Mutations in an antibody Fv against a bacterial acyl carrier protein

A serine at the start of a helix, between an aspartate and a methionine, marks the binding site on this bacterial acyl carrier protein. Such proteins typically carry their phosphopantetheine arm on this serine. All structures and binding outcomes here are computed predictions, untested by experiment.

Target sequence: MTLQDVLKEAFNMKDSEYTDAQSLMQLEDWDSMNHMVFITQLEEVFGVELSGDEIISLETIGDVKKLLDRKGKTEKI

Starting Fv: VH: QVQLKQSGPGLVQPSQSLSITCTVSGFSPTVYFFHWVRQSPGKGLEWLGVIWNERFKFYNTPFTSRLSINKDNSKSQVFFKMNSLQSNDTAIYYCARIAFTSRSLREYWGQGTLVTVSA VL: DILLTQSPVILSVSPGERVSFSCRASQSIKKNVHWYQQRTNGSPRLLIKYASTRVSGIPSRFSGSGSGTDFTLSINSVESEDIADYYCQQSFFFPLTFGAGTKLELK

The predicted pose of the binder on its target:
């Protein structure tokens, strides 16, 4: 699964919304529960562990990409 | 088959601690969120917190100082501990596997544990 | 915290009648409302998730609608087994919150 696939699964994101500036909270299906699901799927798909501070830093799709890049996990983006 | 079975005390003295064990069967708890909810005449249904694992859990703000939720995947158990109980903590306490997303699995609730805090 | 206000407190109906339950949120929660049934001495049972999606195994007489702040659960032909308390719950922001419930009873 790619990052785009994970976002579609968690938030029902449209292909046109897959931009670095896109706010996660502004996605149609975003809520606190779906956000938690998204985090668990990120960890599973990319083989990473996120801290509480890292989780709260994720406001946009670009923030997610930067986090994954810092963890050396850019192959599936 | 999928079941959440709860243990724990019925009568608790004021200022004592409450411990409830939620034992799951029919599935692996490792990849599921577990929630704790209580129900009382005064406040109705009240969400207490959620656990994914020891790194990823969240408590409702009024309870953060006295609530601990833990999960032991090898024993298929979820634990609830709350300290310093008072009479307004008298309630039925539930563990639940609540749905992840709009497309997620069915919800399952424990049978509830009636906890009475004596005056 | 998001407040959910349910009305009425009690619905008294005859078998076969249509009934509707109201849930109003203190702010927009999009479609992130869920409806539960609770029979006497029972645990809550999820009926409808995300405003309108009926859970597998729930009878088709149950339906849900609404978005934003106003949500409705409907039973198009009440049966005696439907006697219960009904709660709405939101998952949009933590903490998860529930309405105070509506009691359904038969006349």
């Amino acid at each position: 699964m790619t990052l785009q696939d994970v976002l579609k699964e968690a938030f029902n994101m449209k292909d046109s919304e897959y931009t670095d500036a896109q706010s996660l909270m502004q996605l149609e299906d975003w809520d606190s529960m779906n956000h938690m699901v998204f985090i668990t799927q990120l960890e599973e798909v990319f083989g990473v562990e996120l801290s509480g501070d890292e989780i709260i830093s994720l406001e946009t799709i670009g923030d997610v990409k930067k986090l994954l890049d810092r963890k050396g996990k850019t192959e599936k983006i | 088959q999928v079941q959440l079975k709860q243990s724990g005390p019925g009568l608790v003295q004021p200022s004592q601690s409450l411990s409830i064990t939620c034992t799951v069967s029919g599935f692996s708890p490792t990849v599921y969120f577990f929630h704790w909810v209580r129900q009382s005449p005064g406040k109705g249904l009240e969400w207490l917190g959620v656990i994914w694992n020891e790194r990823f859990k969240f408590y409702n703000t009024p309870f953060t100082s006295r609530l601990s939720i833990n999960k032991d995947n090898s024993k298929s158990q979820v634990f609830f501990k709350m300290n310093s109980l008072q009479s307004n903590d008298t309630a039925i306490y539930y563990c639940a596997r609540i749905a992840f997303t709009s497309r997620s699995l069915r919800e399952y609730w424990g049978q509830g544990t009636l906890v009475t805090v004596s005056a | 915290d998001i407040l959910l206000t349910q009305s009425p407190v009690i619905l008294s109906v005859s078998p076969g009648e249509r009934v509707s339950f109201s849930c109003r949120a203190s702010q927009s929660i999009k479609k992130n409302v869920h409806w539960y049934q609770q029979r006497t001495n029972g645990s809550p049972r999820l009926l409808i998730k995300y405003a309108s999606t009926r859970v597998s195994g729930i009878p088709s007489r149950f339906s849900g609608s609404g978005s934003g702040t106003d949500f409705t659960l409907s039973i198009n032909s009440v049966e005696s087994e439907d006697i219960a308390d009904y709660y709405c719950q939101q998952s949009f922001f933590f903490p998860l919150t529930f309405g105070a419930g509506t009691k359904l009873e038969l006349k």

Binder residues are labelled HC (heavy chain) or LC (light chain) and numbered sequentially along each chain; unlabelled residues belong to the target. Initially, LC CDR3 lies against the serine, S32, and its neighbours W30 and D31, while the HC loops cover the helix from M33 to E43. Each variant is compared with the working design, the best so far, which begins as the starting Fv.

1. LC F92->L and LC F94->Y: predicted binding holds about steady. LC L92 preserves the packing on W30 and D31 and the hydrogen bonds to S32, suggesting that an aromatic ring is unnecessary there. LC Y94 keeps S32 and M33 but loses M36, while LC Y50 gains a hydrogen bond to D31. Neither mutation is kept.

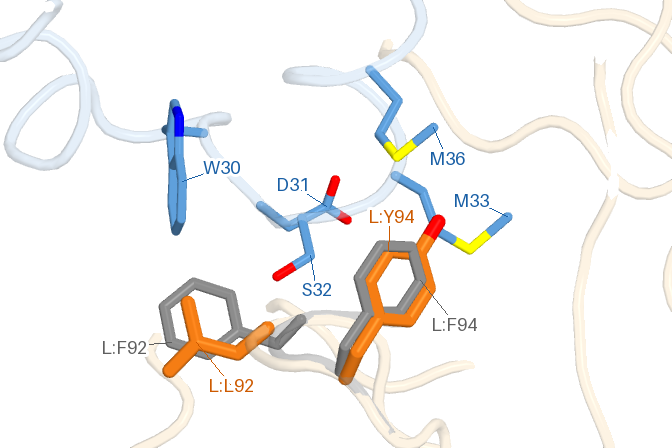
LC F92->L and LC F94->Y beside W30, D31, S32, M33 and M36, with old side chains gray, new ones orange and target residues blue. Throughout, dashed lines are the polar contacts of just the one model drawn; the discussion ignores those that don't recur across predictions.

2. For HC R103->P with LC F94->L, modelled binding improves. HC position 103 makes no stable target contact with either side chain. LC L94 still packs on S32, but gives up M33, M36 and a backbone hydrogen bond to S32. HC T101 gains packing on N34. These mostly reduced contacts do not explain the improvement, and neither mutation can be credited alone. Both enter the working design.

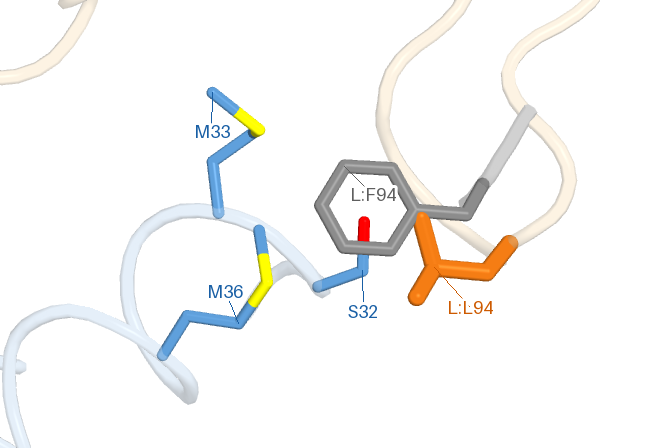
LC F94->L beside S32, M33 and M36.

3. The next variant combines HC F33->V, HC V50->L and HC F56->L, and the prediction is sharply reduced binding. HC F33 spans M36, V37 and T40, whereas its valine replacement reaches only M33. HC L56 retains M36 but loses I39, T40 and I55. Closer packing of HC L50 on M36 apparently cannot offset the thinner hydrophobic cover on the helix. The variant is discarded.

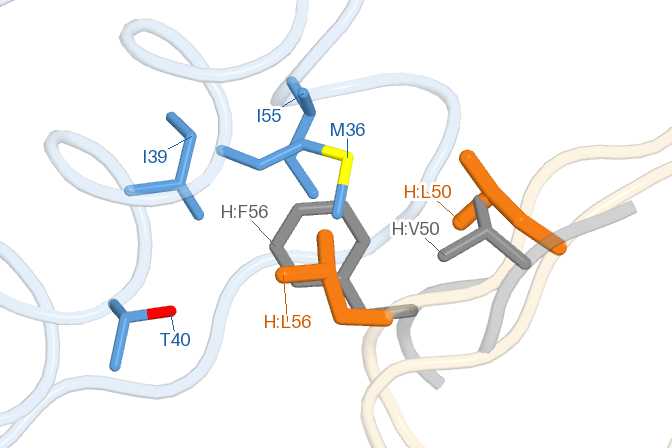
HC F56->L and HC V50->L beside M36, I39, T40 and I55.

4. With LC F93->W and LC L94->W, binding would probably be severely compromised. The original residues pack on M25 and W30 (LC F93) and on S32 (LC L94). The variant cannot be placed reliably, so its contacts are unknown. Two adjacent indole rings may be too bulky for this surface, and neither is kept.

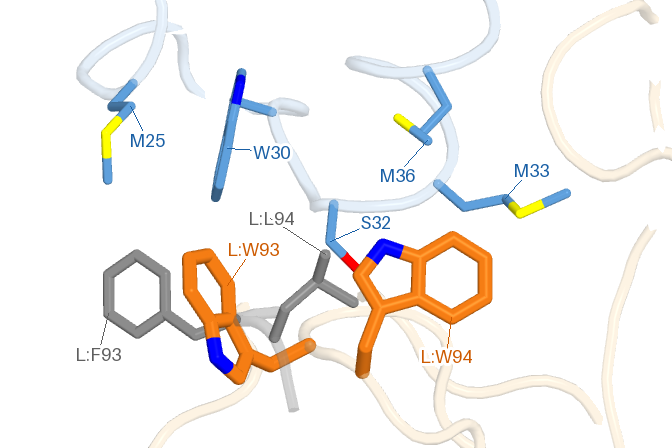
LC F93->W and LC L94->W beside M25, W30, S32, M33 and M36.

5. Modelling HC W52->L with HC T101->S suggests much poorer binding. In the working design, HC W52 rests on T40 and HC T101 on N34; the variant has no dependable bound arrangement. Both mutations remove packing surface, which may weaken the hold on the helix, although their effects cannot be separated. Both are dropped.

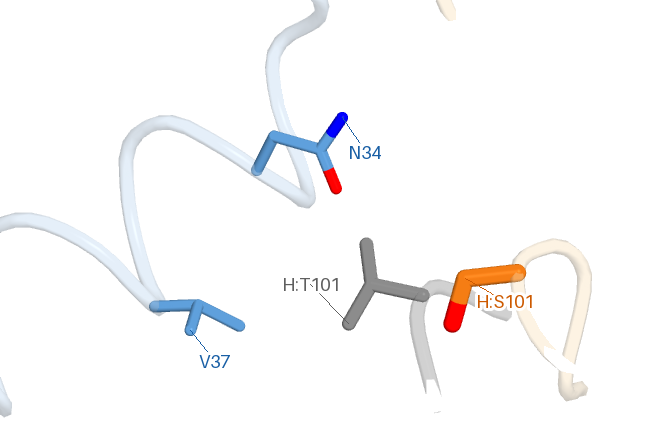
HC T101->S beside N34 and V37.

6. HC I98->D, LC S91->D and LC F92->L: predicted binding deteriorates greatly. LC S91 hydrogen-bonds to S32 through its backbone, but LC D91 loses those bonds and brings a negative charge close to D31. HC position 98 only grazes M33 before and after, and LC L92 retains the contacts of the phenylalanine. HC packing on M33, N34 and T40 also diminishes. Charge repulsion is a plausible contributor, and the working design stands.

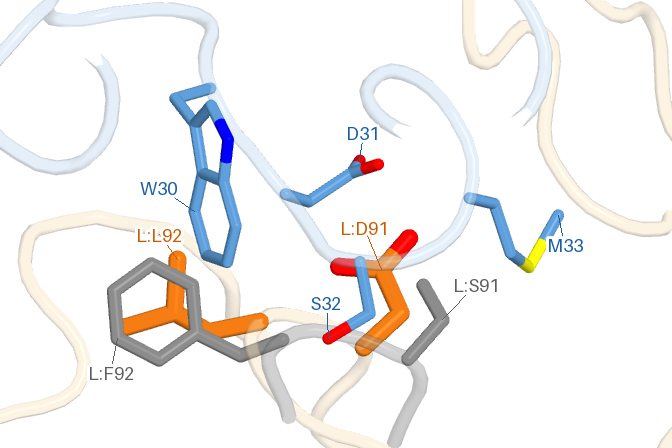
LC F92->L and LC S91->D beside W30, D31, S32 and M33.

7. For LC F93->L alone, modelled binding improves. The leucine gives up M25 but stays on W30. Around it, LC K30 gains a hydrogen bond to the W30 backbone, LC S91 gains one to D31, and LC L96 packs on M33. The smaller side chain may let the light chain settle more closely against the target. The mutation joins the working design.

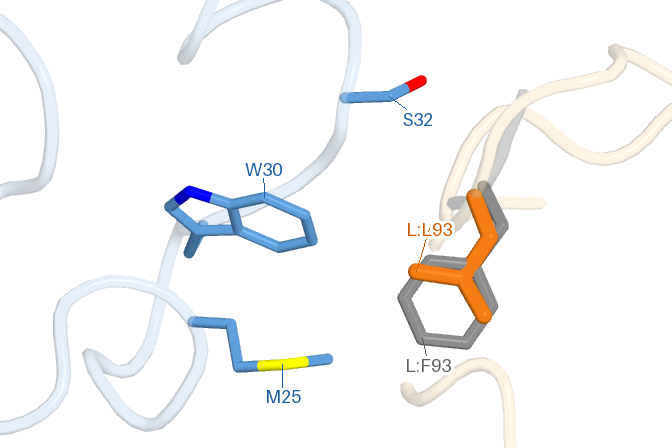
LC F93->L beside M25, W30 and S32.

8. HC F33->A, HC F100->I and LC S91->L are tested together, and the prediction is greatly reduced binding. HC A33 loses all of the ring's packing on M36, V37 and T40. LC L91 lacks a hydroxyl and retains none of the hydrogen bonds to D31 and S32. The binder shifts, with HC I100 meeting V37 instead of M33 and HC W52 gaining M33 and M36. Losing two anchors at once probably explains the move. Nothing is carried forward.

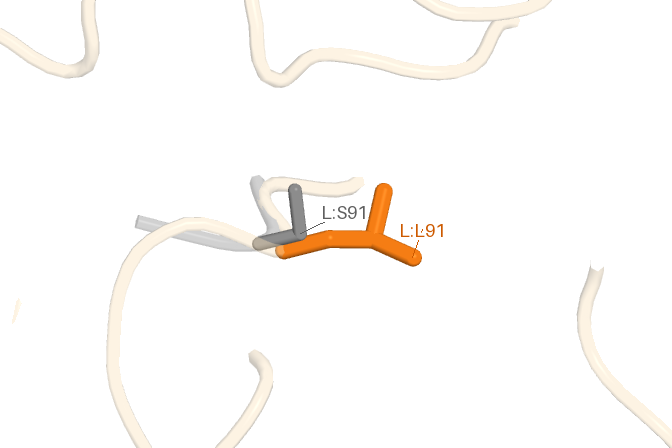
LC S91->L, with the old binder overlaid on the new pose and no target residue near enough to draw.

9. With HC R55->P and LC Y50->T, binding would probably be badly impaired. HC R55 forms salt bridges with E43 and E49 and a hydrogen bond to the backbone of target L50, while LC Y50 packs on and hydrogen-bonds to D31. No reliable complex emerges for the variant. Proline cannot supply the charge and threonine is much shorter than tyrosine, so both acidic regions probably lose a partner. The pair is rejected.

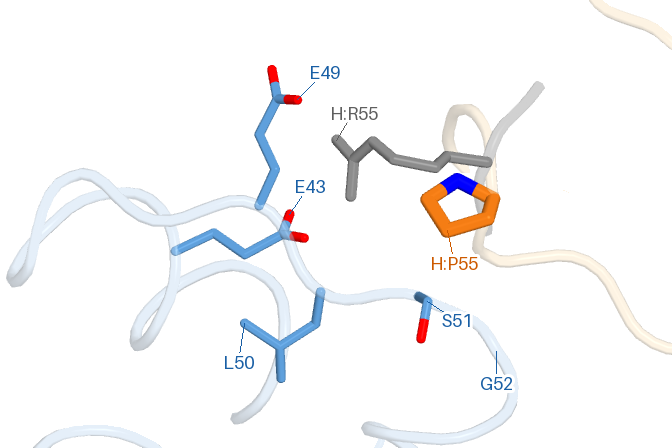
HC R55->P, overlaid on the earlier design's pose, beside target E43, E49, L50, S51 and G52.

10. Modelling HC F58->I suggests essentially unchanged binding. The phenylalanine packs on M36, which the isoleucine only brushes. Hydrogen bonds from HC R55 to the target L50 backbone and from LC K30 to the E28 backbone also disappear. These contacts appear to be dispensable here, but the working design keeps HC F58.

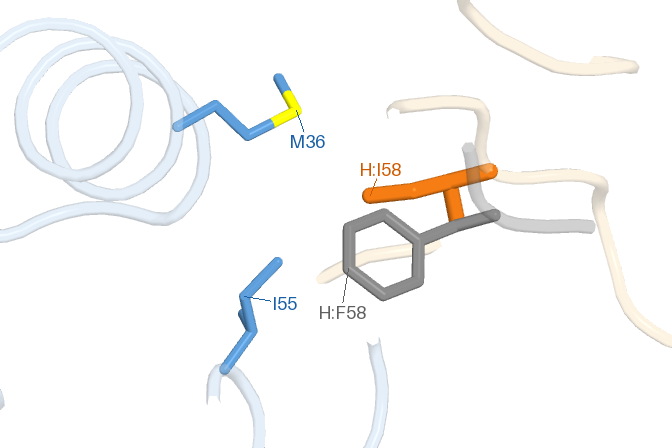
HC F58->I beside M36 and I55.

11. LC S91->D alone: predicted binding deteriorates greatly. The serine's hydrogen bond to D31 gives way to a close approach of two carboxylates, and one of its two bonds to S32 is lost. LC Y50 also releases D31, although LC N32 gains a bond to it and LC D91 packs on M33. This mutation is thus sufficient for a loss like that in variant 6, probably through repulsion, and it is discarded.

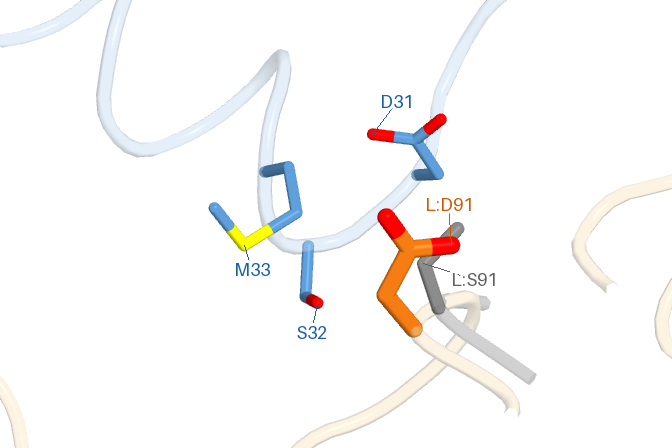
LC S91->D beside D31, S32 and M33.

12. For LC Y50->L, LC F92->Q and LC L93->V, modelled binding worsens markedly. LC L50 loses the tyrosine's hold on D31. LC Q92 keeps the backbone hydrogen bond to S32 but none of the packing on M25, W30 and D31. LC V93 leaves W30 and only skims S32. A new salt bridge between LC K31 and D29 apparently cannot compensate for uncovering W30 and D31. The working design is unchanged.

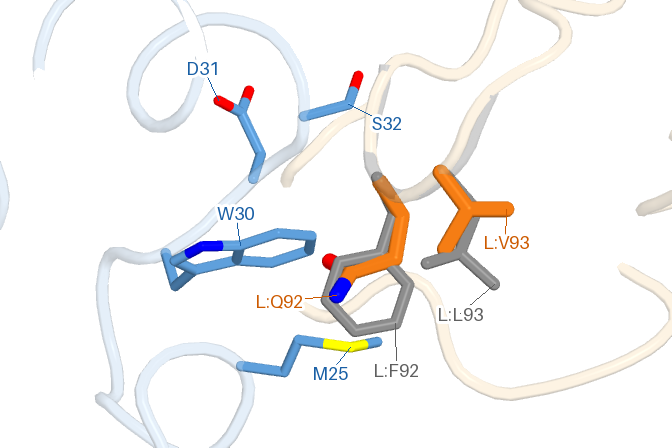
LC F92->Q and LC L93->V beside M25, W30, D31 and S32.

13. This variant combines HC F56->L, HC F100->I and LC F92->L, and the prediction is enhanced binding. HC L56 keeps I39 and I55 while releasing M36 and T40. HC I100 stays on M33, and LC L92 loses only M25. The contacts give no clear reason for the gain or for crediting one mutation. Each has appeared in a variant with much poorer predicted binding (3, 8 and 6, respectively), which suggests that the accompanying mutations drove those losses. All three enter the working design.

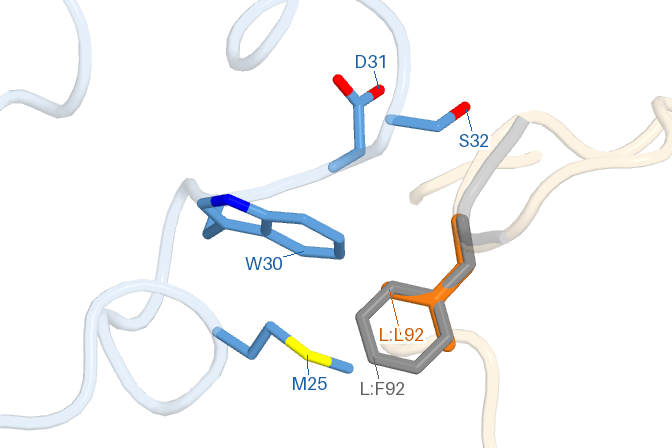
LC F92->L beside M25, W30, D31 and S32.

14. With HC T101->S, LC K30->Q and LC S91->V, binding would probably be severely compromised. The original residues supply packing on M33 and N34 (HC T101), hydrogen bonds to the E28 and W30 backbone (LC K30), and bonds to D31 and S32 (LC S91). The variant has no trustworthy placement. Losing the LC S91 hydroxyl fits earlier results, but any of the three may contribute, and none is kept.

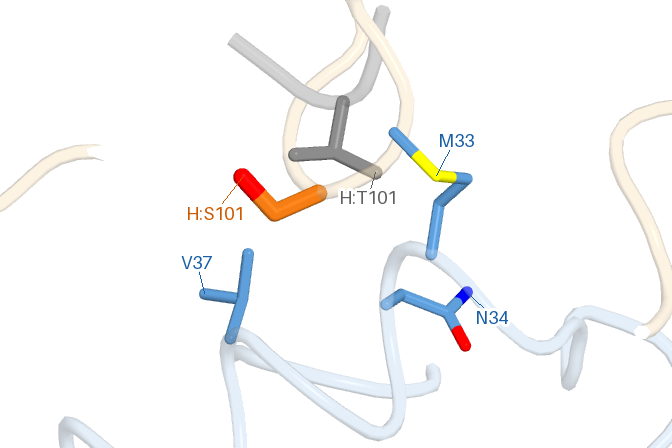
HC T101->S, overlaid on the earlier design's pose, beside M33, N34 and V37.

15. Modelling HC L56->I with LC L96->F suggests poorer binding. HC I56 keeps I39 but trades I55 for T40 and E43. LC F96 makes only glancing contact with S32 and M33, where the leucine packs on M33. HC H35 also loses M33 and LC S91 loses its bond to D31, although HC R55 gains a salt bridge with E49. The larger ring may disturb the fit around M33. Neither mutation is kept.

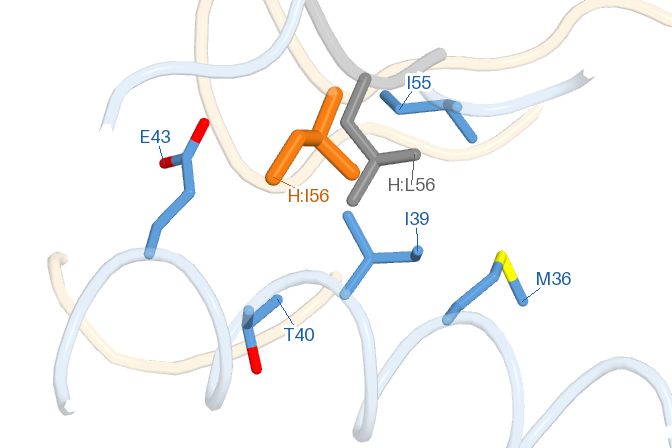
HC L56->I beside M36, I39, T40, E43 and I55.

The best design overall is variant 13, which carries HC F56->L, HC F100->I, HC R103->P, LC F92->L, LC F93->L and LC F94->L. Its interface is modelled with confidence, and its predicted binding is far better than that of the starting Fv.

Final Fv: VH: QVQLKQSGPGLVQPSQSLSITCTVSGFSPTVYFFHWVRQSPGKGLEWLGVIWNERLKFYNTPFTSRLSINKDNSKSQVFFKMNSLQSNDTAIYYCARIAITSPSLREYWGQGTLVTVSA VL: DILLTQSPVILSVSPGERVSFSCRASQSIKKNVHWYQQRTNGSPRLLIKYASTRVSGIPSRFSGSGSGTDFTLSINSVESEDIADYYCQQSLLLPLTFGAGTKLELK

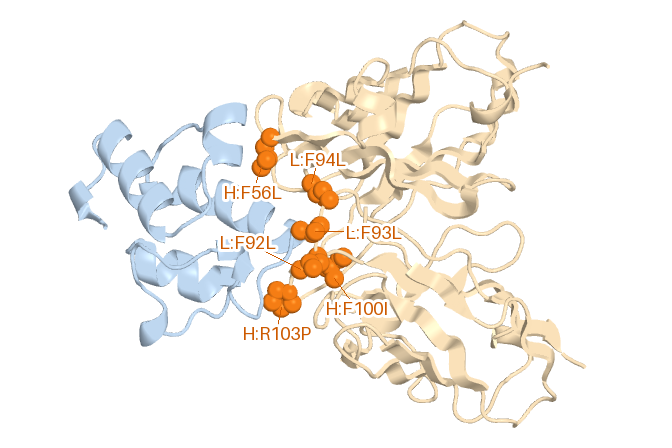
The final complex, with the target pale blue, the binder pale orange and side chains that differ from the start shown as orange spheres.

The predictions favor a binder that combines hydrogen bonds at D31 and S32 with hydrophobic packing on either side. LC position 91 is best left as serine: aspartate alone is strongly disfavored, and variants containing leucine or valine there also fare badly. Leucines at LC 92 to 94 cover W30, D31 and S32, with the clearest evidence at LC 93. Along the helix, the favored arrangement has HC I100, HC T101 and LC L96 on M33, aromatic HC F33 across M36, V37 and T40, HC W52 on T40, and HC L56 on I39 and I55. HC R55 offers a positive charge to E43, LC Y50 a hydroxyl to D31, and LC K30 hydrogen bonds to the loop backbone. Support for most of these positions comes from combined mutations and is less certain.

The predictions disfavor negative charge beside D31, paired tryptophans at LC 93 and 94, and combinations that shrink HC F33, uncover W30 or strip the acidic residues of their partners. Above all, they favor hydrophobic side chains sized to leave the hydrogen bonds around D31 and S32 intact.